User: The target is a DUF4625 domain-containing protein from Flavobacteriaceae.

Target sequence: MKKILILLFTVTLSLSCSNDDDSIQEEKAIVNIRLKNESDLNYKDIVVYNVDYGNLDSGEFSEYKVFEKAYRYANVKLSAQGTEYTLQPYDYVGEEPLKDGNYTYVLTLIDGNVNIELVKE

Starting minibinder: MKEYEILIRARHRKTGEIKDKVVRFTAANAVEAILEALLKLRDEGYRVIDARALNDEGIKASMTEDGNLIFTYKDENGKTVVMKFLRVRQ

Structure prediction before any mutation:
Amino acid sequence: MKKILILLFTVTLSLSCSNDDDSIQEEKAIVNIRLKNESDLNYKDIVVYNVDYGNLDSGEFSEYKVFEKAYRYANVKLSAQGTEYTLQPYDYVGEEPLKDGNYTYVLTLIDGNVNIELVKE
Amino acid sequence: MKEYEILIRARHRKTGEIKDKVVRFTAANAVEAILEALLKLRDEGYRVIDARALNDEGIKASMTEDGNLIFTYKDENGKTVVMKFLRVRQ
């Protein structure tokens, strides 16, 4: 159990805590996000922003899921070939949330680590 | 808090100077000590090729060419974990 993430995790947690309840009258979907597996490996147990996307075979797109807020880069966890991969973005100074729309996070495993690219559809 | 001896190999991005030495950091755990070493060397203009704690051999770290941080270790079940920290701000 490694504690490197304590400082970096607190940045992402503070963004998500207050959005759930206080906007009662505006609870509508604004950002739809799917994934693309652009690797030659099958991904298992994919989680993005604590949302389960399940498994995603090589070359495939996931279904869209709705987010109230998302960014160009996302927290991602997935497994492939028995290795667990985690991507933790940090230092969002000056980063604006995505506008309403449909997006794809393209996920690759280049040089043995997870890479993410945002595509607006 | 514990003192860690961190073995570092790094190359300066502008001069090509190799820094290949052991440095000491006091931190709560090996991962935090390695992280502090990586960030300090990044601020000094280096790309860290390899970093690891001599008194905790289960964790190693490096930087990608664009400065993101990679930690690799084995969890309690022997499963390999690769953890990448991606800096959003350029």

All structures and binding outcomes here are computed predictions, and none comes from an experiment.

In the first round, which way do the binder substitutions L86Q, V88A and R89K shift affinity?

Expert: Downward; predicted affinity drops. Q86, on the binder's last strand, keeps leucine's contacts. In the tail beyond it, the smaller A88 loses valine's hydrogen bonds to target R72 and Y90, and K89 lets go of target D91 and V93. The pose shifts, and binder R42 loses its hydrogen bond to target Y90. A loosened tail may be responsible, but no single substitution can be blamed.

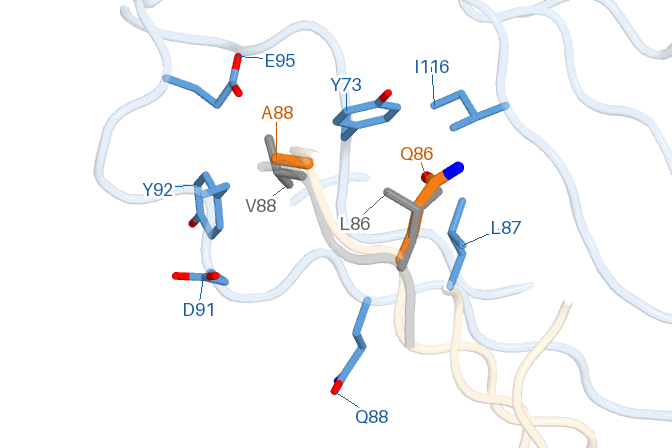
V88A and L86Q near target Y73, L87, Y92 and E95, with old side chains gray, new ones orange and target residues blue. Dashes in these pictures mark polar contacts in a single prediction; only those that persist from model to model count as bonds in the text.

User: True or false: K79Q, V82Y and F85L would cost the binder some binding.

Expert: True, and the predicted loss is large. All three lie on the last strand. Q79 gives up lysine's hydrogen bond to target S79, while L85 still rests against target Q88 and Y90. The bulky Y82 reaches target T83 and G112 but leaves N113. The binder shifts, and its K84 loses hydrogen bonds to target N113 and V114, which may contribute.

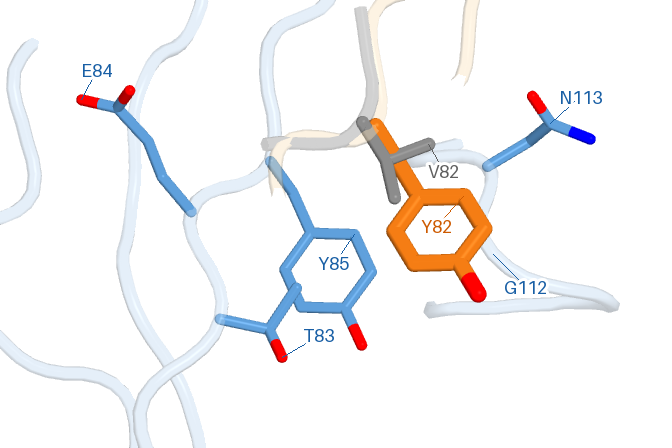
V82Y beside target T83, Y85, G112 and N113.

User: Is binding preserved with K79Q, K84A and R89I?

Expert: No, predicted binding falls sharply, and no reliable pose emerges. In the parent, K79 hydrogen-bonds to target S79, K84 to target N113, N115 and the V114 backbone, and R89 forms a salt bridge with target D91. The substitutions remove three positive charges along the binding edge, and their effects cannot be separated here.

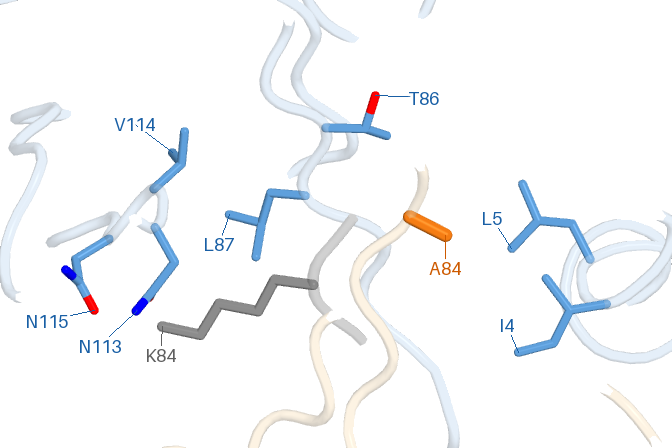
K84A laid onto the parent's pose, near target L87, N113, V114 and N115.

User: Does V81K weaken or strengthen the grip on the target?

Expert: It weakens the predicted grip. V81, on the last strand, only grazes target E84, whereas lysine lies against it and forms a salt bridge. However, the pose moves, breaking the hydrogen bonds from binder R42 to target Y90 and binder K79 to target S79. In this parent, the new charge pair apparently does not make up for the rearrangement.

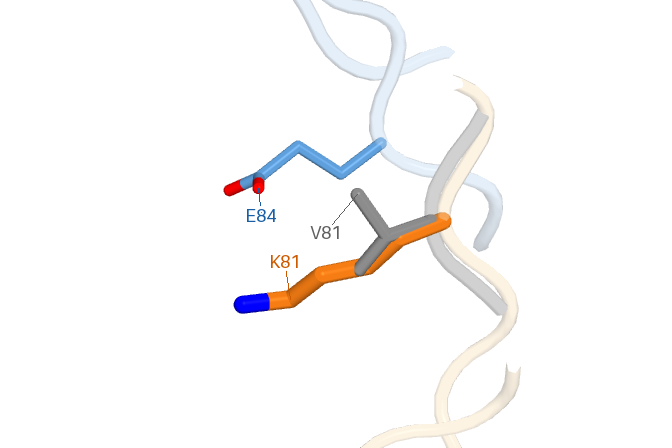
V81K next to target E84.

User: Pick the word for binding with F85E: stronger or weaker?

Expert: Weaker by a wide margin in the prediction, with no dependable pose. The parent's F85 lies against target Q88 and Y90. Glutamate replaces that broad nonpolar ring with a charge, which is probably costly to shield from water.

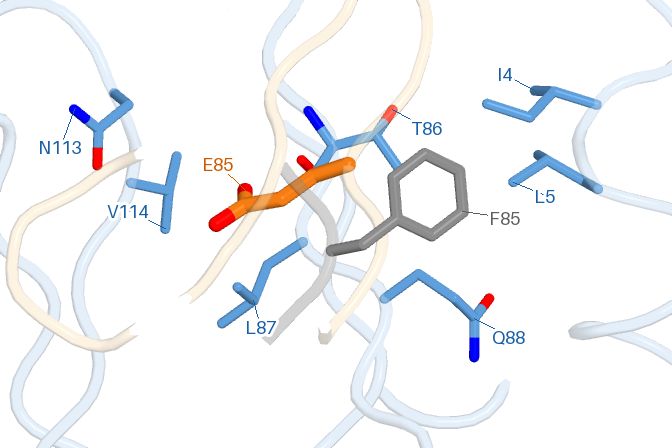
F85E placed on the parent's pose, near target T86, L87 and Q88.

User: Is K84R predicted to improve on the parent?

Expert: No, it is a step backward. Arginine keeps the backbone pairing with target T86 and Q88 and the hydrogen bonds to V114 and N115, but loses the one to N113. Binder V82 also leaves N113, and target Y90 bonds to the backbone of binder G67 instead of R42. Lysine's compact tip seems to fit this polar site better than arginine's wide, flat one.

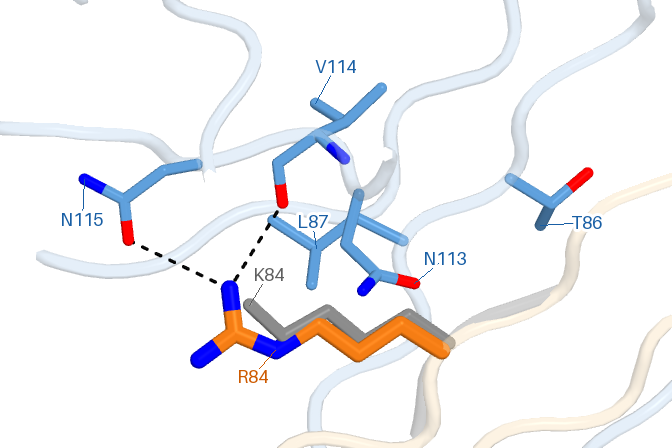
K84R among target T86, L87, N113, V114 and N115.

User: Which direction does affinity take with R89I alone?

Expert: Downward, according to the prediction. R89 holds target D91 through both a backbone hydrogen bond and a salt bridge, and touches V93. Isoleucine makes no lasting contact. The pose shifts, and binder V88 and R42 lose their bonds to target R72 and Y90. A branched, nonpolar residue may sit poorly at this end of the tail.

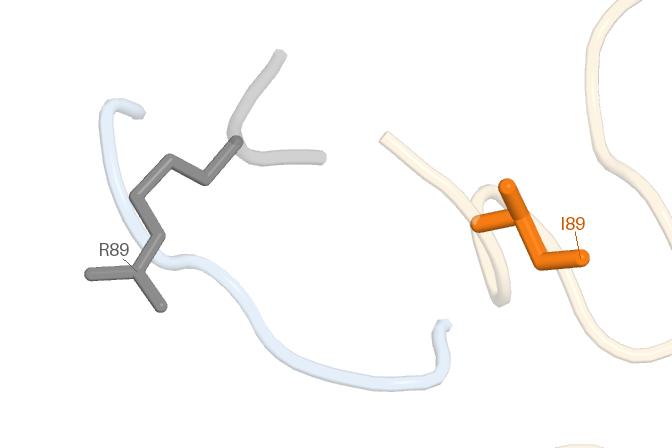
R89I with the parent laid onto the new pose, and no target residue near enough to draw.

User: True or false: D56A would cost the binder some binding.

Expert: False; predicted binding is retained at about the same level. D56 sits in a binder loop and only brushes target K2. Alanine loses that touch, so the acid seems to contribute little.

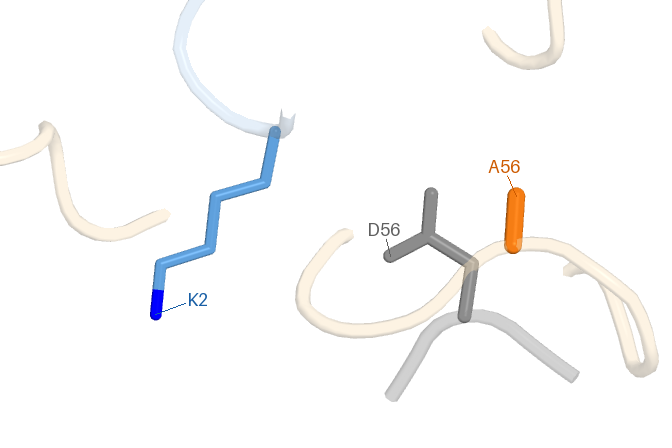
D56A near target K2.

User: Is binding preserved in the I59R variant?

Expert: No, it is predicted to be reduced. I59, another loop residue, rests against target K2, while arginine finds no stable partner, perhaps because like charges repel. The pose moves: binder R42 trades its bond to target Y90 for a salt bridge with D91, and binder K79 and R89 slip off target G82 and V93.

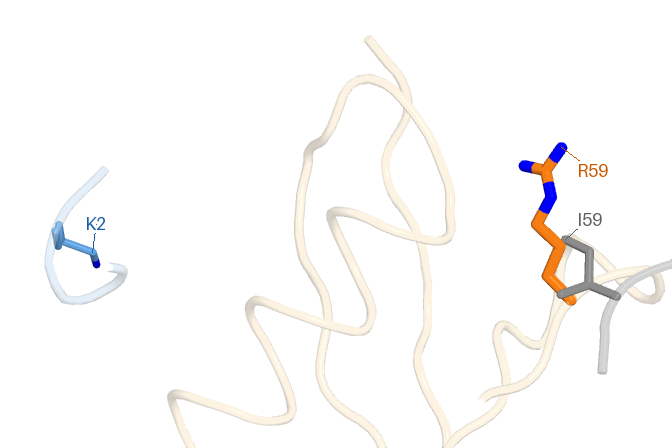
I59R near target K2.

User: Do the binder substitutions Y73H, F85L and L86V weaken or strengthen its grip?

Expert: They weaken it in the model. H73, on the fifth strand, loses a faint touch on target K2. L85 and V86 keep their predecessors' partners, but the pose shifts, binder V82 and K84 stop packing against target N113 and L87, and binder R42 releases target Y90. Smaller side chains may fill the interface less well, though none is tested alone.

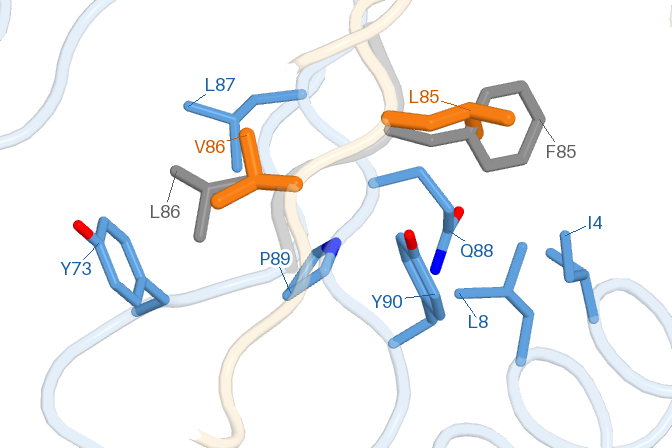
L86V and F85L beside target Y73, L87, Q88 and Y90.

User: Is binding stronger or weaker with R89H?

Expert: Neither; it is predicted to be about equal. Histidine loses the salt bridge to target D91 and the contact with V93, but still lies against D91 and keeps the backbone hydrogen bond. Isoleucine loses that bond, which suggests that keeping the tail in place matters more than the charge.

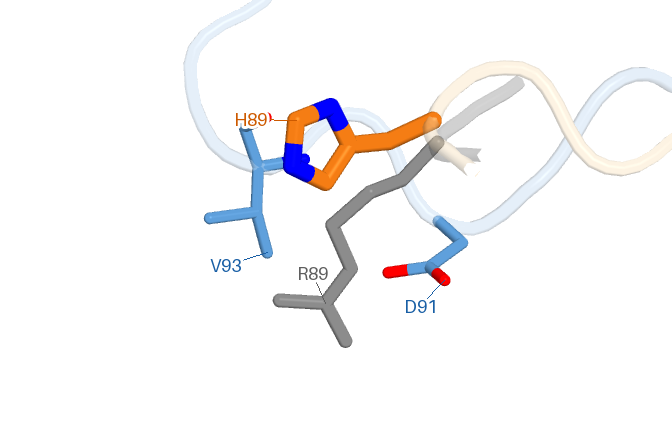
R89H with target D91 and V93.

User: Is K84L predicted to be an improvement on the parent?

Expert: No, it is a large step backward, and the complex cannot be modelled with confidence. Leucine could in principle pack against target L87, but its side chain cannot hydrogen-bond to N113, N115 or the V114 backbone. Taken with K84R, this suggests the site needs lysine's particular reach and polar tip.

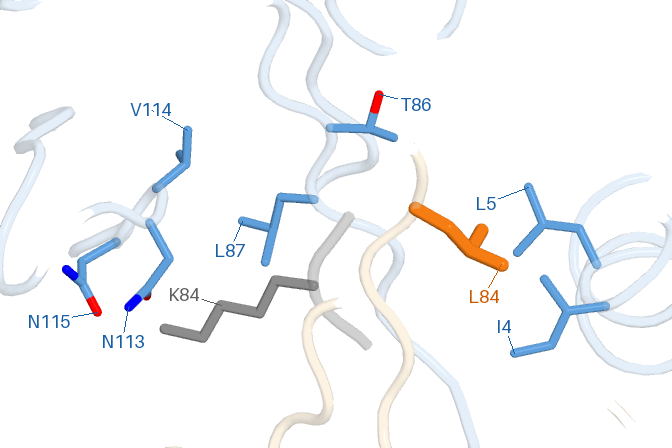
K84L overlaid on the parent's pose, near target L87, N113, V114 and N115.

User: Which way does V31L move affinity?

Expert: Upward; affinity likely rises, and this variant becomes the parent. Position 31 is in the binder's first helix, where neither valine nor leucine touches the target consistently, so the contacts do not explain the gain. Leucine generally suits helices better than valine, which might help.

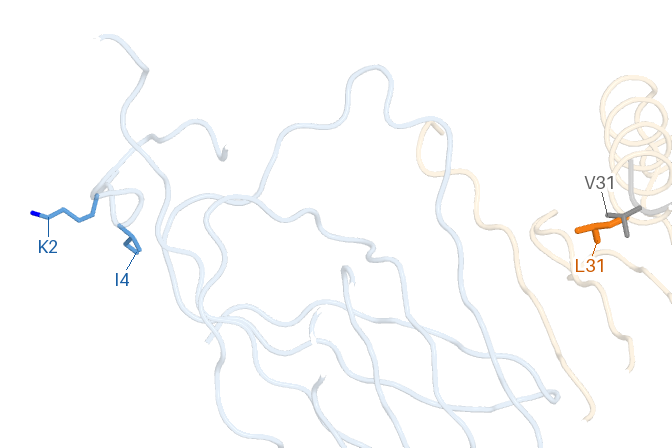
V31L with target K2 and I4.

User: True or false: adding F85Y, L86A and R89A would cost this parent some binding.

Expert: True; much of the predicted binding is lost. Binder Y85 still lies against target Q88 and Y90. A86 keeps its backbone bonds but no longer reaches target L87, and A89 keeps its backbone bond to target D91 without the salt bridge. Binder R87 also loses a salt bridge to D91, and R42 its bond to target Y90. Thinner packing is a plausible cause, but the three effects are entangled.

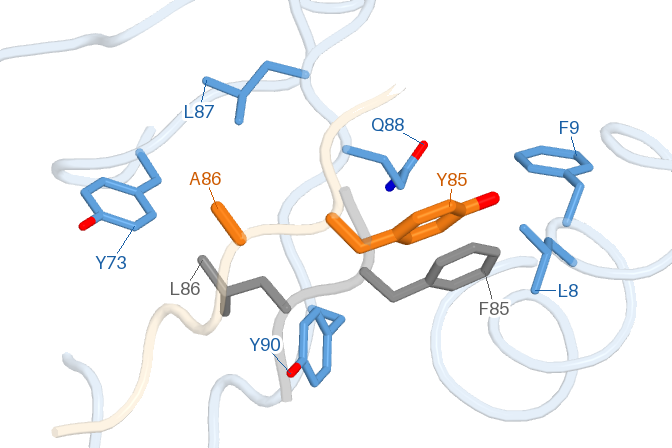
L86A and F85Y near target Y73, L87, Q88 and Y90, with the parent laid onto the new pose.

User: Is binding preserved with A51V, T64S and V81K?

Expert: Preserved and greatly improved in the prediction, so all three join V31L in the parent. V51 and S64, on the third and fourth strands, have no persistent target contact, though T64 grazes target N113 before the change. K81 again forms a salt bridge with target E84. The binder's first helix now engages, with L31 and L35 against target Q88 and L38 against target Y90. Binder R42, K79 and R87 lose their polar links to target Y90, S79 and D91, respectively.

Since V81K alone lowers predicted binding in the starting design, the salt bridge cannot simply take the credit. The added helix packing may matter, but no variant shows which substitution produces it.

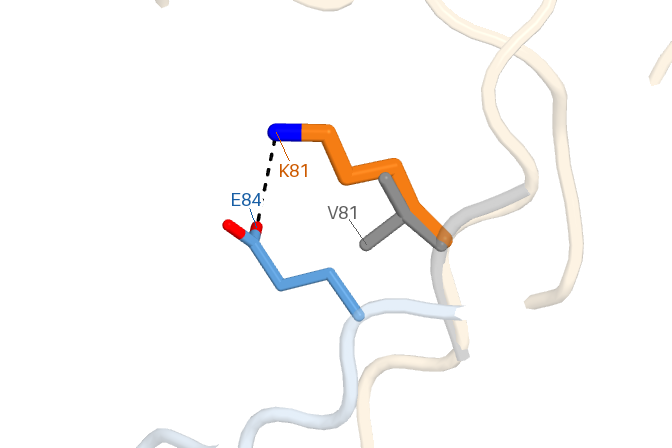
V81K beside target E84.

User: Does F85N weaken or strengthen the grip?

Expert: It severely weakens the predicted grip, leaving no trustworthy pose. Asparagine is small and polar, and probably cannot cover target Q88 and Y90 as phenylalanine does. Glutamate fares similarly, so the trouble seems to be the loss of a large nonpolar surface, with or without a charge.

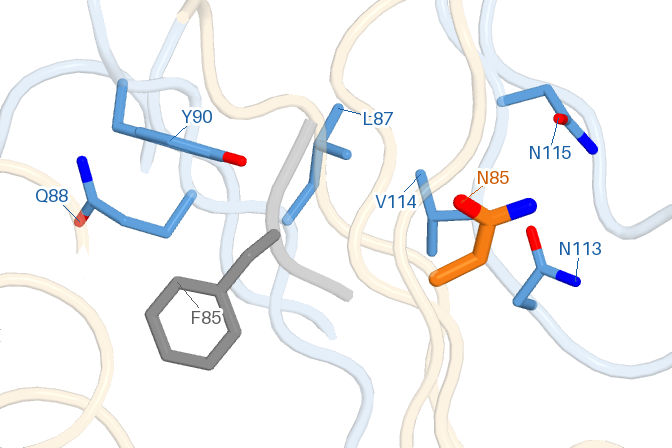
F85N set on the parent's pose, near target L87, Q88 and Y90.

User: Stronger or weaker with R89E?

Expert: Neither; predicted binding is about equal, and the parent stays. Glutamate puts a like charge near target D91, yet keeps the backbone bond to it and the contact with V93. Binder R47 forms a salt bridge with D91, R42 moves from D91 to the backbone of target Y92, and binder L69 meets target Y90. These changes may offset the repulsion.

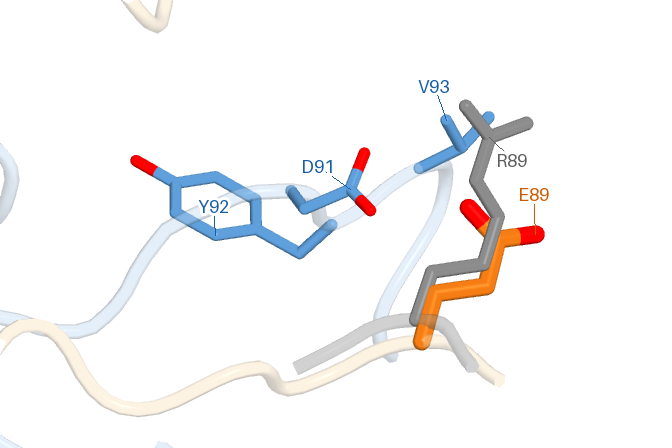
R89E near target D91, Y92 and V93.

User: Which design is best overall, and what does this target want from a binder?

Expert: The best carries V31L, A51V, T64S and V81K, and is predicted to bind far better than the start, with a confidently modelled interface.

Final sequence: MKEYEILIRARHRKTGEIKDKVVRFTAANALEAILEALLKLRDEGYRVIDVRALNDEGIKASMSEDGNLIFTYKDENGKTKVMKFLRVRQ

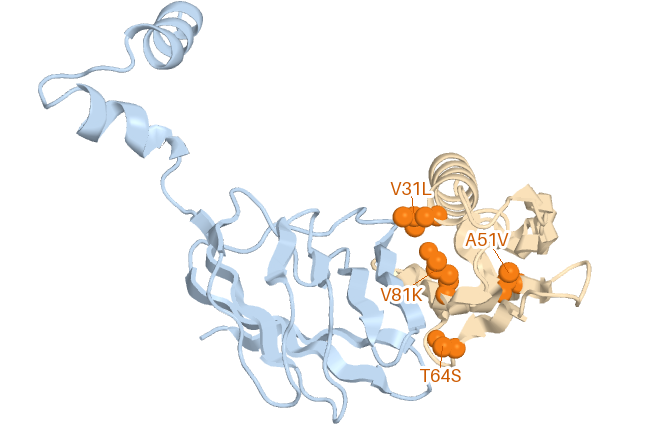
The whole final complex, with the target pale blue, the binder pale orange and side chains that differ from the start as orange spheres.

The predictions favor a binder strand that pairs backbone to backbone with target E84 through Y90, using binder positions 80, 82, 84, 86 and 88. The clearest side-chain preferences are lysine at 84, bonding to target N113, V114 and N115, and phenylalanine at 85, covering target Q88 and Y90. They also favor keeping binder V82, L86 and V88 for nonpolar packing, although that evidence comes only from combined substitutions.

Binder position 89 accepts arginine, histidine or glutamate, all of which keep the backbone bond to target D91. The best design adds helix leucines 31, 35 and 38 against target Q88 and Y90, and its K81 pairs with target E84, a substitution favored only in combination.

The predictions argue against leucine or even arginine at binder position 84, glutamate or asparagine at 85, isoleucine at 89 and arginine at 59. They also favor judging the whole pose, since a new salt bridge can accompany either a gain or a loss.